# Substitutions in an antibody Fv against a DUF7673 domain

A helical histidine, able both to pack against other side chains and to hydrogen-bond, sat among the largely hydrophobic residues of this site. The target was a DUF7673 domain-containing protein from Gammaproteobacteria. All structures and binding effects here were computed, not measured in a laboratory.

Target: MEIIINHRELAASTCIPESMKETLAVALQYCLKVAVSQDTSGARVVAQGLLSAYNGQRFQFNVSDLALLDAVLCENLLDVFRLRHLGREPHMLILNGGAVFEHLALVWGLEGQRGES

Starting Fv: VH: DVQLQESGPSLVKPSQTLSLTCSVTGDSRSIYMLSWIRKFPGNRLEYMGYVLYSGGTVYNPSLKSRISITRDTSKNQYYLDLNSVTTEDTATYYCANARGDYWGQGTLVTVSA VL: DIVLTQSPATLSVTPGNSVSLSCRASQSVVFLFHWYQQKSHESPRLLIKYADSLESGIPSRFSGSGSGTDFTLSINSVETEDFGMYFCQQVLQGLPTFGGGTKLEIK

Backbone model:
Amino acid sequence: MEIIINHRELAASTCIPESMKETLAVALQYCLKVAVSQDTSGARVVAQGLLSAYNGQRFQFNVSDLALLDAVLCENLLDVFRLRHLGREPHMLILNGGAVFEHLALVWGLEGQRGES
Amino acid sequence: DVQLQESGPSLVKPSQTLSLTCSVTGDSRSIYMLSWIRKFPGNRLEYMGYVLYSGGTVYNPSLKSRISITRDTSKNQYYLDLNSVTTEDTATYYCANARGDYWGQGTLVTVSA
Amino acid sequence: DIVLTQSPATLSVTPGNSVSLSCRASQSVVFLFHWYQQKSHESPRLLIKYADSLESGIPSRFSGSGSGTDFTLSINSVETEDFGMYFCQQVLQGLPTFGGGTKLEIK
């Protein structure tokens, strides 16, 4: 499974302080690996958080669900939310990130109304 | 653990509707999407479509005019209806979860006069 | 529409030898790709998820490699229980469609 940080886009992201770039990108990568590879309730919460950061018009996140995460998952997801606060779209920091995020929508059953055939 | 099991008739006449049920037992809350897949006698697999927990559906374009996939969350059951069947619809029908790690045992449906 | 082409259609092997099965996608599926085994009278069993990740409970003699358009399933030292059908599946877009399958049979 190759969830790879787009280092070129990360380096070009002037909205992210240099001291934070690696930490936030690694947190994003970690959350994506969990959401793709695991089928736990925590992974679903992380997937929904990731998707809300990706496209807030299509996906909403219930902040109270953070209480369902263990500390490591919660801290990493909060770092993904910090990317949105800083103005960086998270899928841009991952090679083929758009495809990965859309796959999460599908595999976690969040593809609903868009999936109508 | 989750268990999936298909049920329904094993013989259907041409032009009738094939109707199958997938029953989910165990940790049914882990099912966010339910898929129907069939295997033809020549060992070819065809992904027929899926229904999301929210009720949204996506169907194989080759089946779109004939297929309906629905669910009843109160019964933890998912349904496949395939209209106007022909002998070409003879296959073993499976339900599976989104990740493909849970499958029902399969049910053979024969379409014959 | 993404077409998956599996080769060879049939592969004969003596137990103890190693084999590789090929699947090619008509366009890149990145790593959003799975391998399944289906033995006679059984349901499909997930072997390899996301191109190279071994599913829990699957013997380590199975491995997956590749990305983009070219994917390989390898079986090191084939055992008698490994004979059956093998299918690839793309999970990038649209319906998660399957390849045509490779039959692994005893030589």

Numbering runs sequentially along each chain. Binder residues are marked VH or VL, and unmarked residues are the target's. Each mutant was built on, and compared with, the incumbent, meaning the best design so far.

## VL L32S + VL D52M

VL Leu32 packed against Ala99 and His103, while VL Asp52 hydrogen-bonded to the Met1 backbone near Glu2. In this mutant, the predicted interaction was greatly weakened. No reliable pose emerged, so lost packing and lost hydrogen bonding were only possible explanations.

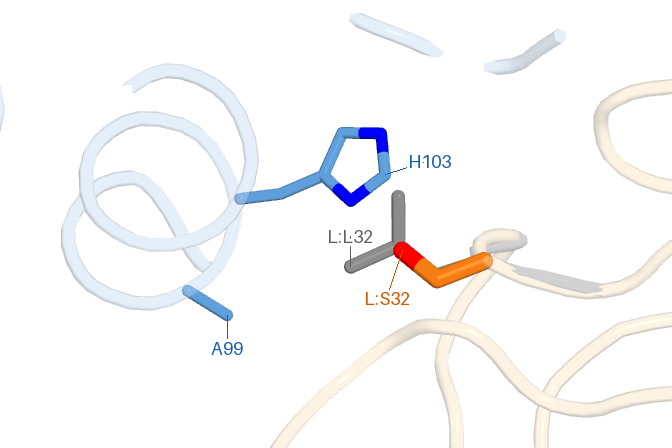
VL L32S overlaid on the earlier pose near Ala99 and His103, with the old side chain gray, the new one orange and target residues blue. Throughout, dashed lines are the polar contacts of just the one model drawn; the description keeps to bonds found in a majority of the models.

## VH Y32K + VL Y50Q

VH Tyr32 lay against Arg44 and Trp108. VL Tyr50 touched Met1, Val36 and His103, hydrogen-bonding to His103 and the Val36 backbone. Once both were replaced, modelled binding weakened sharply. The Fv could not be placed confidently, perhaps because flexible polar side chains substituted poorly for two rings.

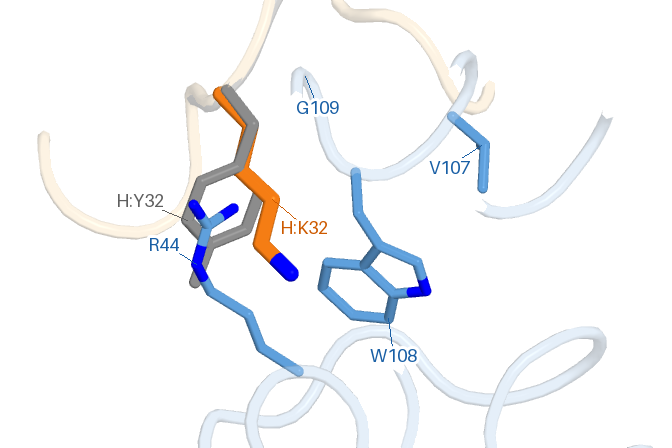
VH Y32K overlaid on the earlier pose near Arg44 and Trp108.

## VL L32I + VL Y50F

Both original residues contacted His103. With these substitutions, the target was predicted to find the Fv a much looser partner. The pose was again uncertain. Phenylalanine lacks tyrosine's hydrogen-bonding hydroxyl, but isoleucine's different branching could also have mattered.

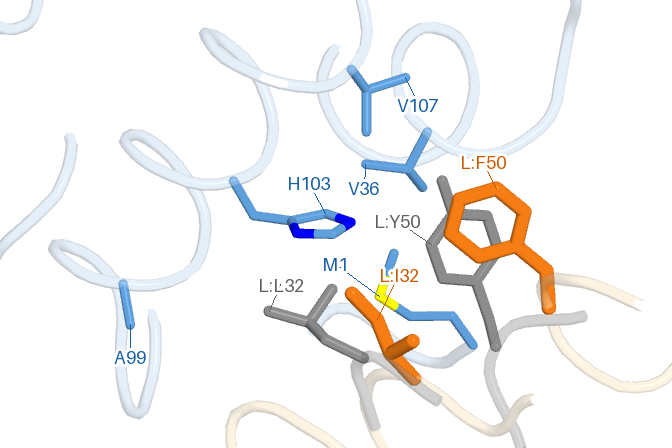
VL Y50F and VL L32I with Met1, Val36, Ala99 and His103.

## VL S53I + VL L92F

VL Ser53 grazed Met1, and VL Leu92 rested on Ala99. Here predicted affinity increased, making this mutant the incumbent. VL Ile53 packed against Met1, and VL Phe92 kept Ala99. Added hydrophobic surface plausibly helped, even though VH Arg99 lost its hydrogen bonds to the Ala35 and Val36 backbone.

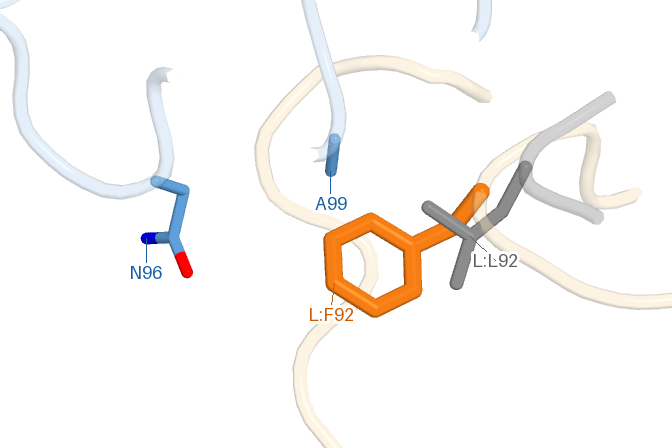
VL L92F beside Asn96 and Ala99.

## VL V30I + VL Y50P

VL Val30 touched Asn96, and VL Tyr50 still engaged Met1, Val36 and His103. As a result of these substitutions, computed affinity fell steeply. There was no dependable pose. Proline offers neither an aromatic ring nor a hydroxyl, and may have distorted the loop.

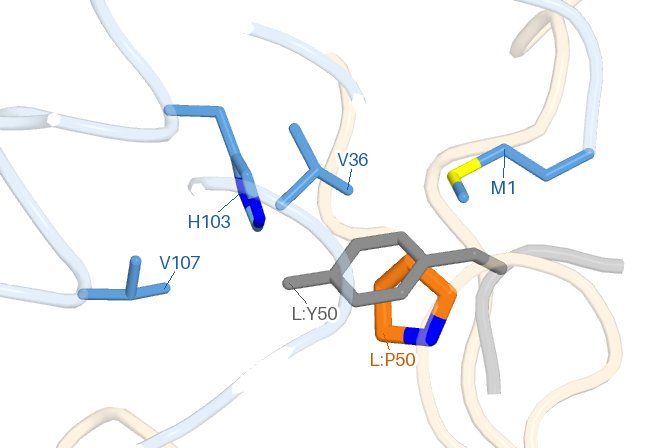
VL Y50P near Met1, Val36 and His103.

## VH Y53K + VH S54T

Neither original residue touched the target consistently. So edited, the Fv was expected to bind about as strongly, and the incumbent stayed. VH Lys53 made no lasting contact and VH Thr54 only brushed Glu111 and Gly112, suggesting a peripheral role.

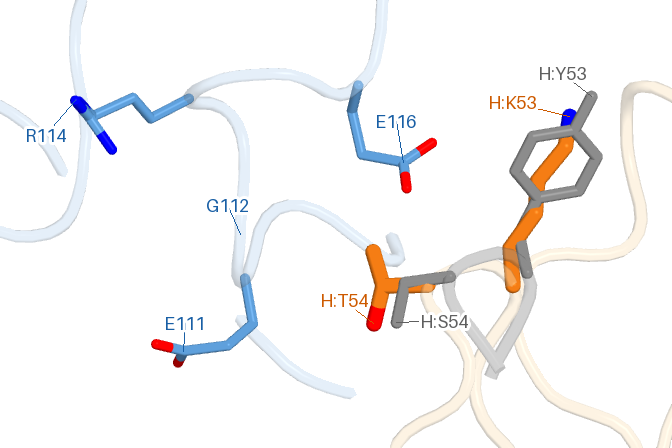
VH S54T and VH Y53K near Glu111 and Gly112.

## VH Y32H + VH R99I

VH Tyr32 now hydrogen-bonded to Arg44 and packed against it, Trp108 and Gly109. VH Arg99 contacted Asp39, Val107 and Trp108. In this mutant, the modelled interaction was weakened. VH His32 lost Arg44 and VH Ile99 retained only Val107, so both may have been too short.

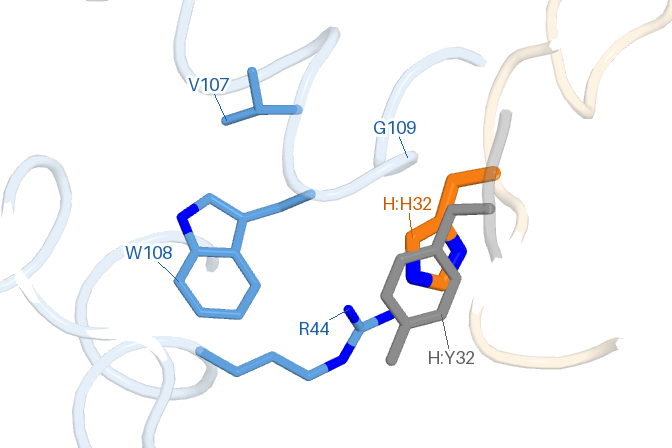
VH Y32H with Arg44, Trp108 and Gly109.

## VH Y32G + VL Y50F

These tyrosines hydrogen-bonded to Arg44 and His103, respectively. Once the substitutions were introduced, the predicted interaction weakened drastically. No convincing pose was found. VL Y50F had now fared badly with two different partners, which pointed toward its missing hydroxyl, although glycine also removed a whole side chain.

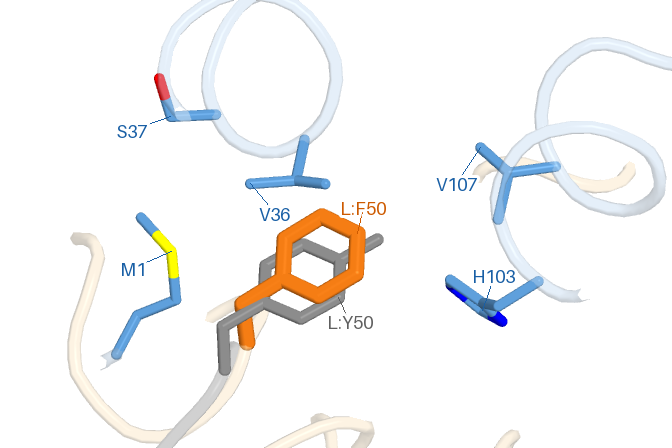
VL Y50F near Met1, Val36 and His103.

## VH S28T + VL G94P

Neither VH Ser28 nor VL Gly94 had a stable contact. With this pair, the target was predicted to find the Fv a tighter partner, and both were carried forward. VH Thr28 stayed clear, VL Pro94 skimmed Leu106, and VL Phe92 gained Asn96. Proline may have stiffened CDR-L3 favorably, but the contacts explained little.

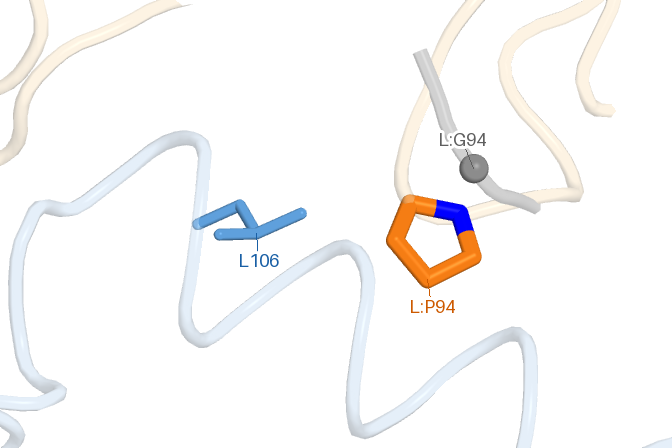
VL G94P beside Leu106.

## VL L32M + VL D52S

VL Leu32 sat against Ala99 and His103, and VL Asp52 bonded to the Met1 backbone. Here predicted affinity decreased. Both replacements kept those contacts, leaving the loss unexplained.

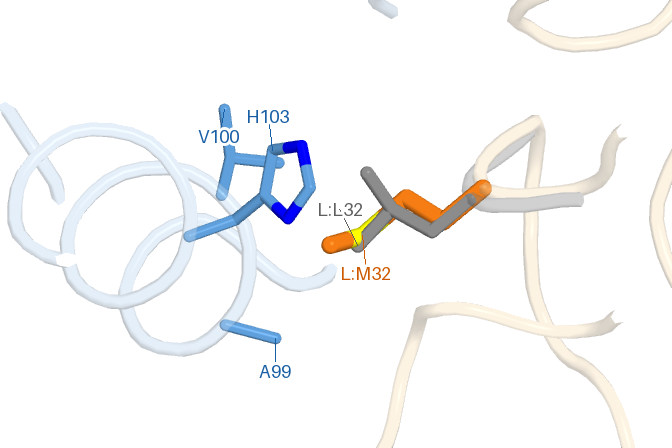
VL L32M with Ala99, Val100 and His103.

## VH G56R + VH R99Y

VH Gly56 had no regular contact, whereas VH Arg99 lay along Val107 and Trp108. Following these substitutions, computed affinity dropped. VH Arg56 only just reached Glu111, and VH Tyr99 merely grazed Val36 and Gln38. The rigid ring apparently could not reproduce arginine's packing.

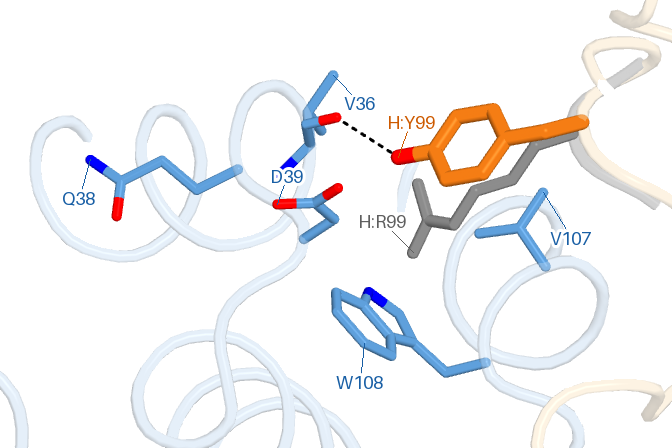
VH R99Y near Val36, Gln38, Val107 and Trp108.

## VL Y50L + VL D52E

Both original residues touched Met1, with VL Tyr50 also holding Val36 and His103. Edited this way, the Fv was expected to bind far less strongly. VL Glu52 kept the backbone hydrogen bond and added Met1 packing, but VL Leu50 retained only Val36, and VL Ile53 lost Met1. Losing the tyrosine's ring and His103 bond was the likelier cause.

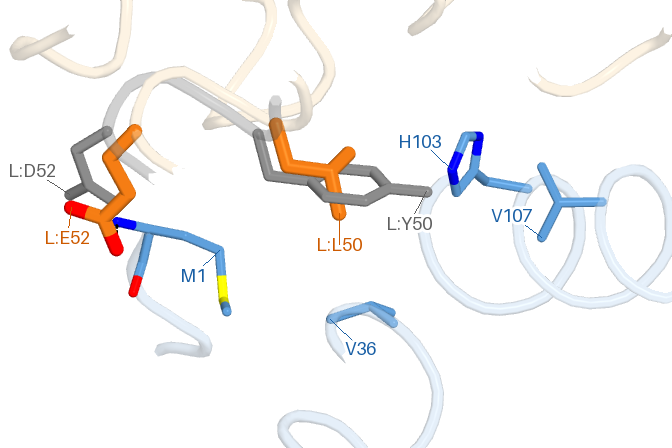
VL Y50L and VL D52E with Met1, Val36 and His103.

## VH Y32W + VL L32I

VH Tyr32 met Arg44, Trp108 and Gly109, while VL Leu32 spanned Ala99 and His103. In this mutant, the predicted interaction was weakened. VH Trp32 kept the packing without the Arg44 hydrogen bond, VL Ile32 lost Ala99, and VL Phe92 lost Asn96. Precise shape seemed to matter more than hydrophobicity alone.

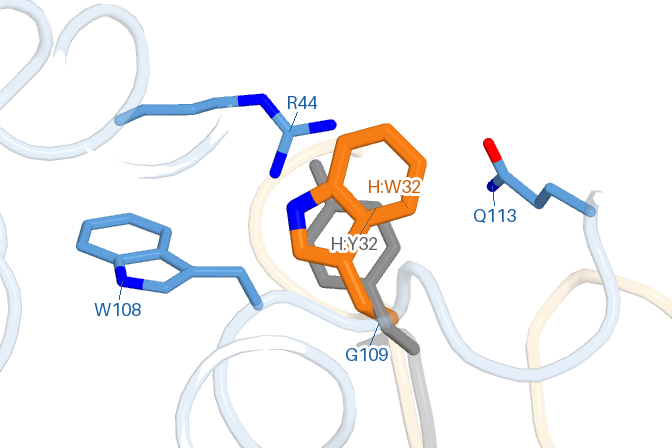
VH Y32W with Arg44, Trp108 and Gly109.

## VL I53V + VL V91T

VL Ile53 packed against Met1 and Ser37, and VL Val91 against His103. Once these were changed, modelled binding weakened greatly. VL Val53 scarcely reached Met1, while VL Thr91 added a hydrogen bond to His103. That bond may not have repaid the lost packing or the cost of burying a hydroxyl.

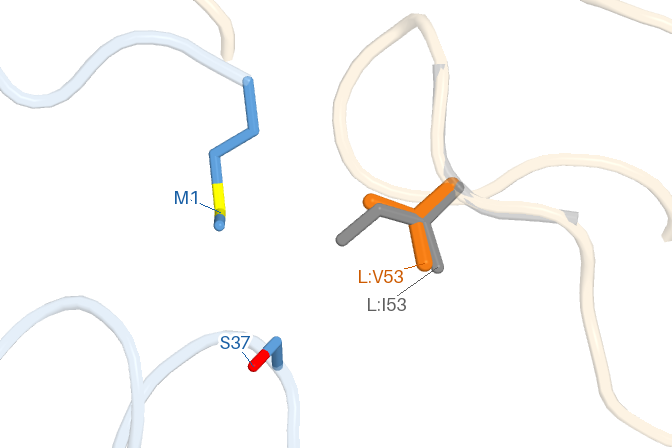
VL I53V beside Met1 and Ser37.

## VH G56N + VH A98D

VH Gly56 made no sustained contact, and VH Ala98 lightly touched Leu106 and Val107. With these substitutions, the target was predicted to find the Fv a looser partner. VH Asn56 stayed clear, VH Asp98 only brushed Val107, and VL Phe92 lost Asn96. A carboxylate probably suited this hydrophobic patch poorly.

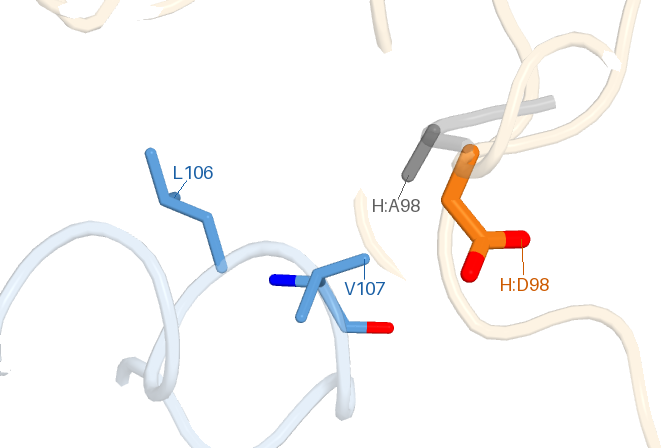
VH A98D near Leu106 and Val107.

## VH Y53L + VL V30A

VH Tyr53 had no persistent contact, and VL Val30 touched Asn96. Here predicted affinity increased, and the mutant became the incumbent. VH Leu53 stayed off the target and VL Ala30 kept Asn96, so the contacts did not account for the gain.

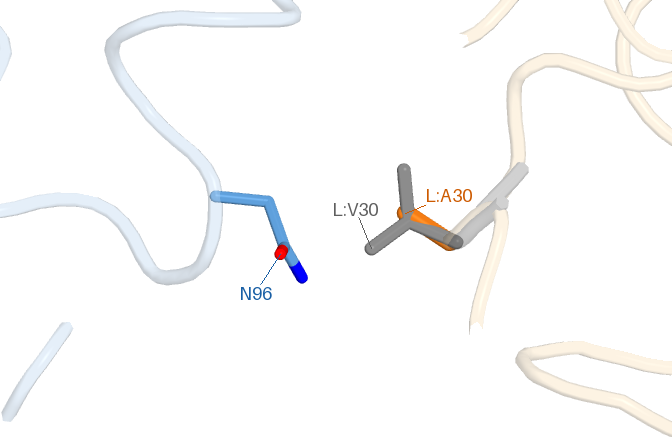
VL V30A beside Asn96.

## What the predictions favored

The best design combined VH S28T + Y53L with VL V30A + S53I + L92F + G94P. It had a confidently modelled interface and was predicted to bind far better than the starting Fv.

Final Fv: VH: DVQLQESGPSLVKPSQTLSLTCSVTGDTRSIYMLSWIRKFPGNRLEYMGYVLLSGGTVYNPSLKSRISITRDTSKNQYYLDLNSVTTEDTATYYCANARGDYWGQGTLVTVSA VL: DIVLTQSPATLSVTPGNSVSLSCRASQSVAFLFHWYQQKSHESPRLLIKYADILESGIPSRFSGSGSGTDFTLSINSVETEDFGMYFCQQVFQPLPTFGGGTKLEIK

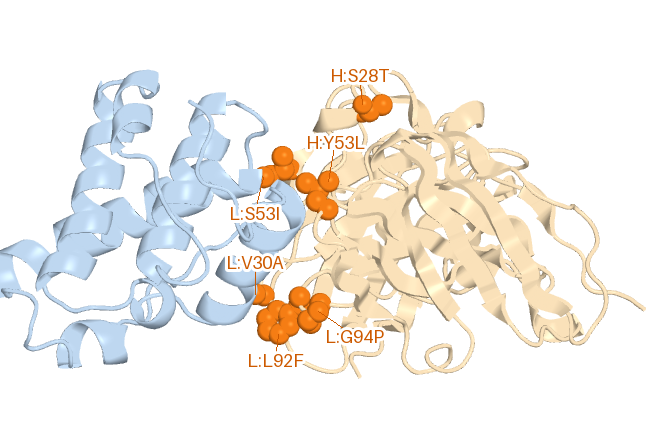
The final complex, with the target pale blue, the binder pale orange and side chains that differ from the start as orange spheres.

Because substitutions came in pairs, individual preferences remained inferences. The clearest was tyrosine at VL 50, covering Met1 and Val36 and hydrogen-bonding to His103: every mutant lacking it did much worse. Around it, the predictions favored hydrophobic packing, with VL Leu32 and VL Val91 on His103, VL Ile53 on Met1 and Ser37, and VL Phe92 on Asn96 and Ala99. VL Phe31, never varied, covered the N-terminus and Val100, while VL Asp52 bonded to the Met1 backbone. A small alanine sufficed at VL 30, and proline suited VL 94.

In VH, the predictions favored Tyr32 of that chain against Trp108 and Gly109, although its Arg44 bond was absent from the final model. They also favored the long, positive VH Arg99, which packed along Val107 and Trp108 and ended in a salt bridge with Asp39. They argued against replacing either residue or VL Tyr50, shortening VL Ile53, making VL 91 polar, or placing an acid beside Leu106 and Val107.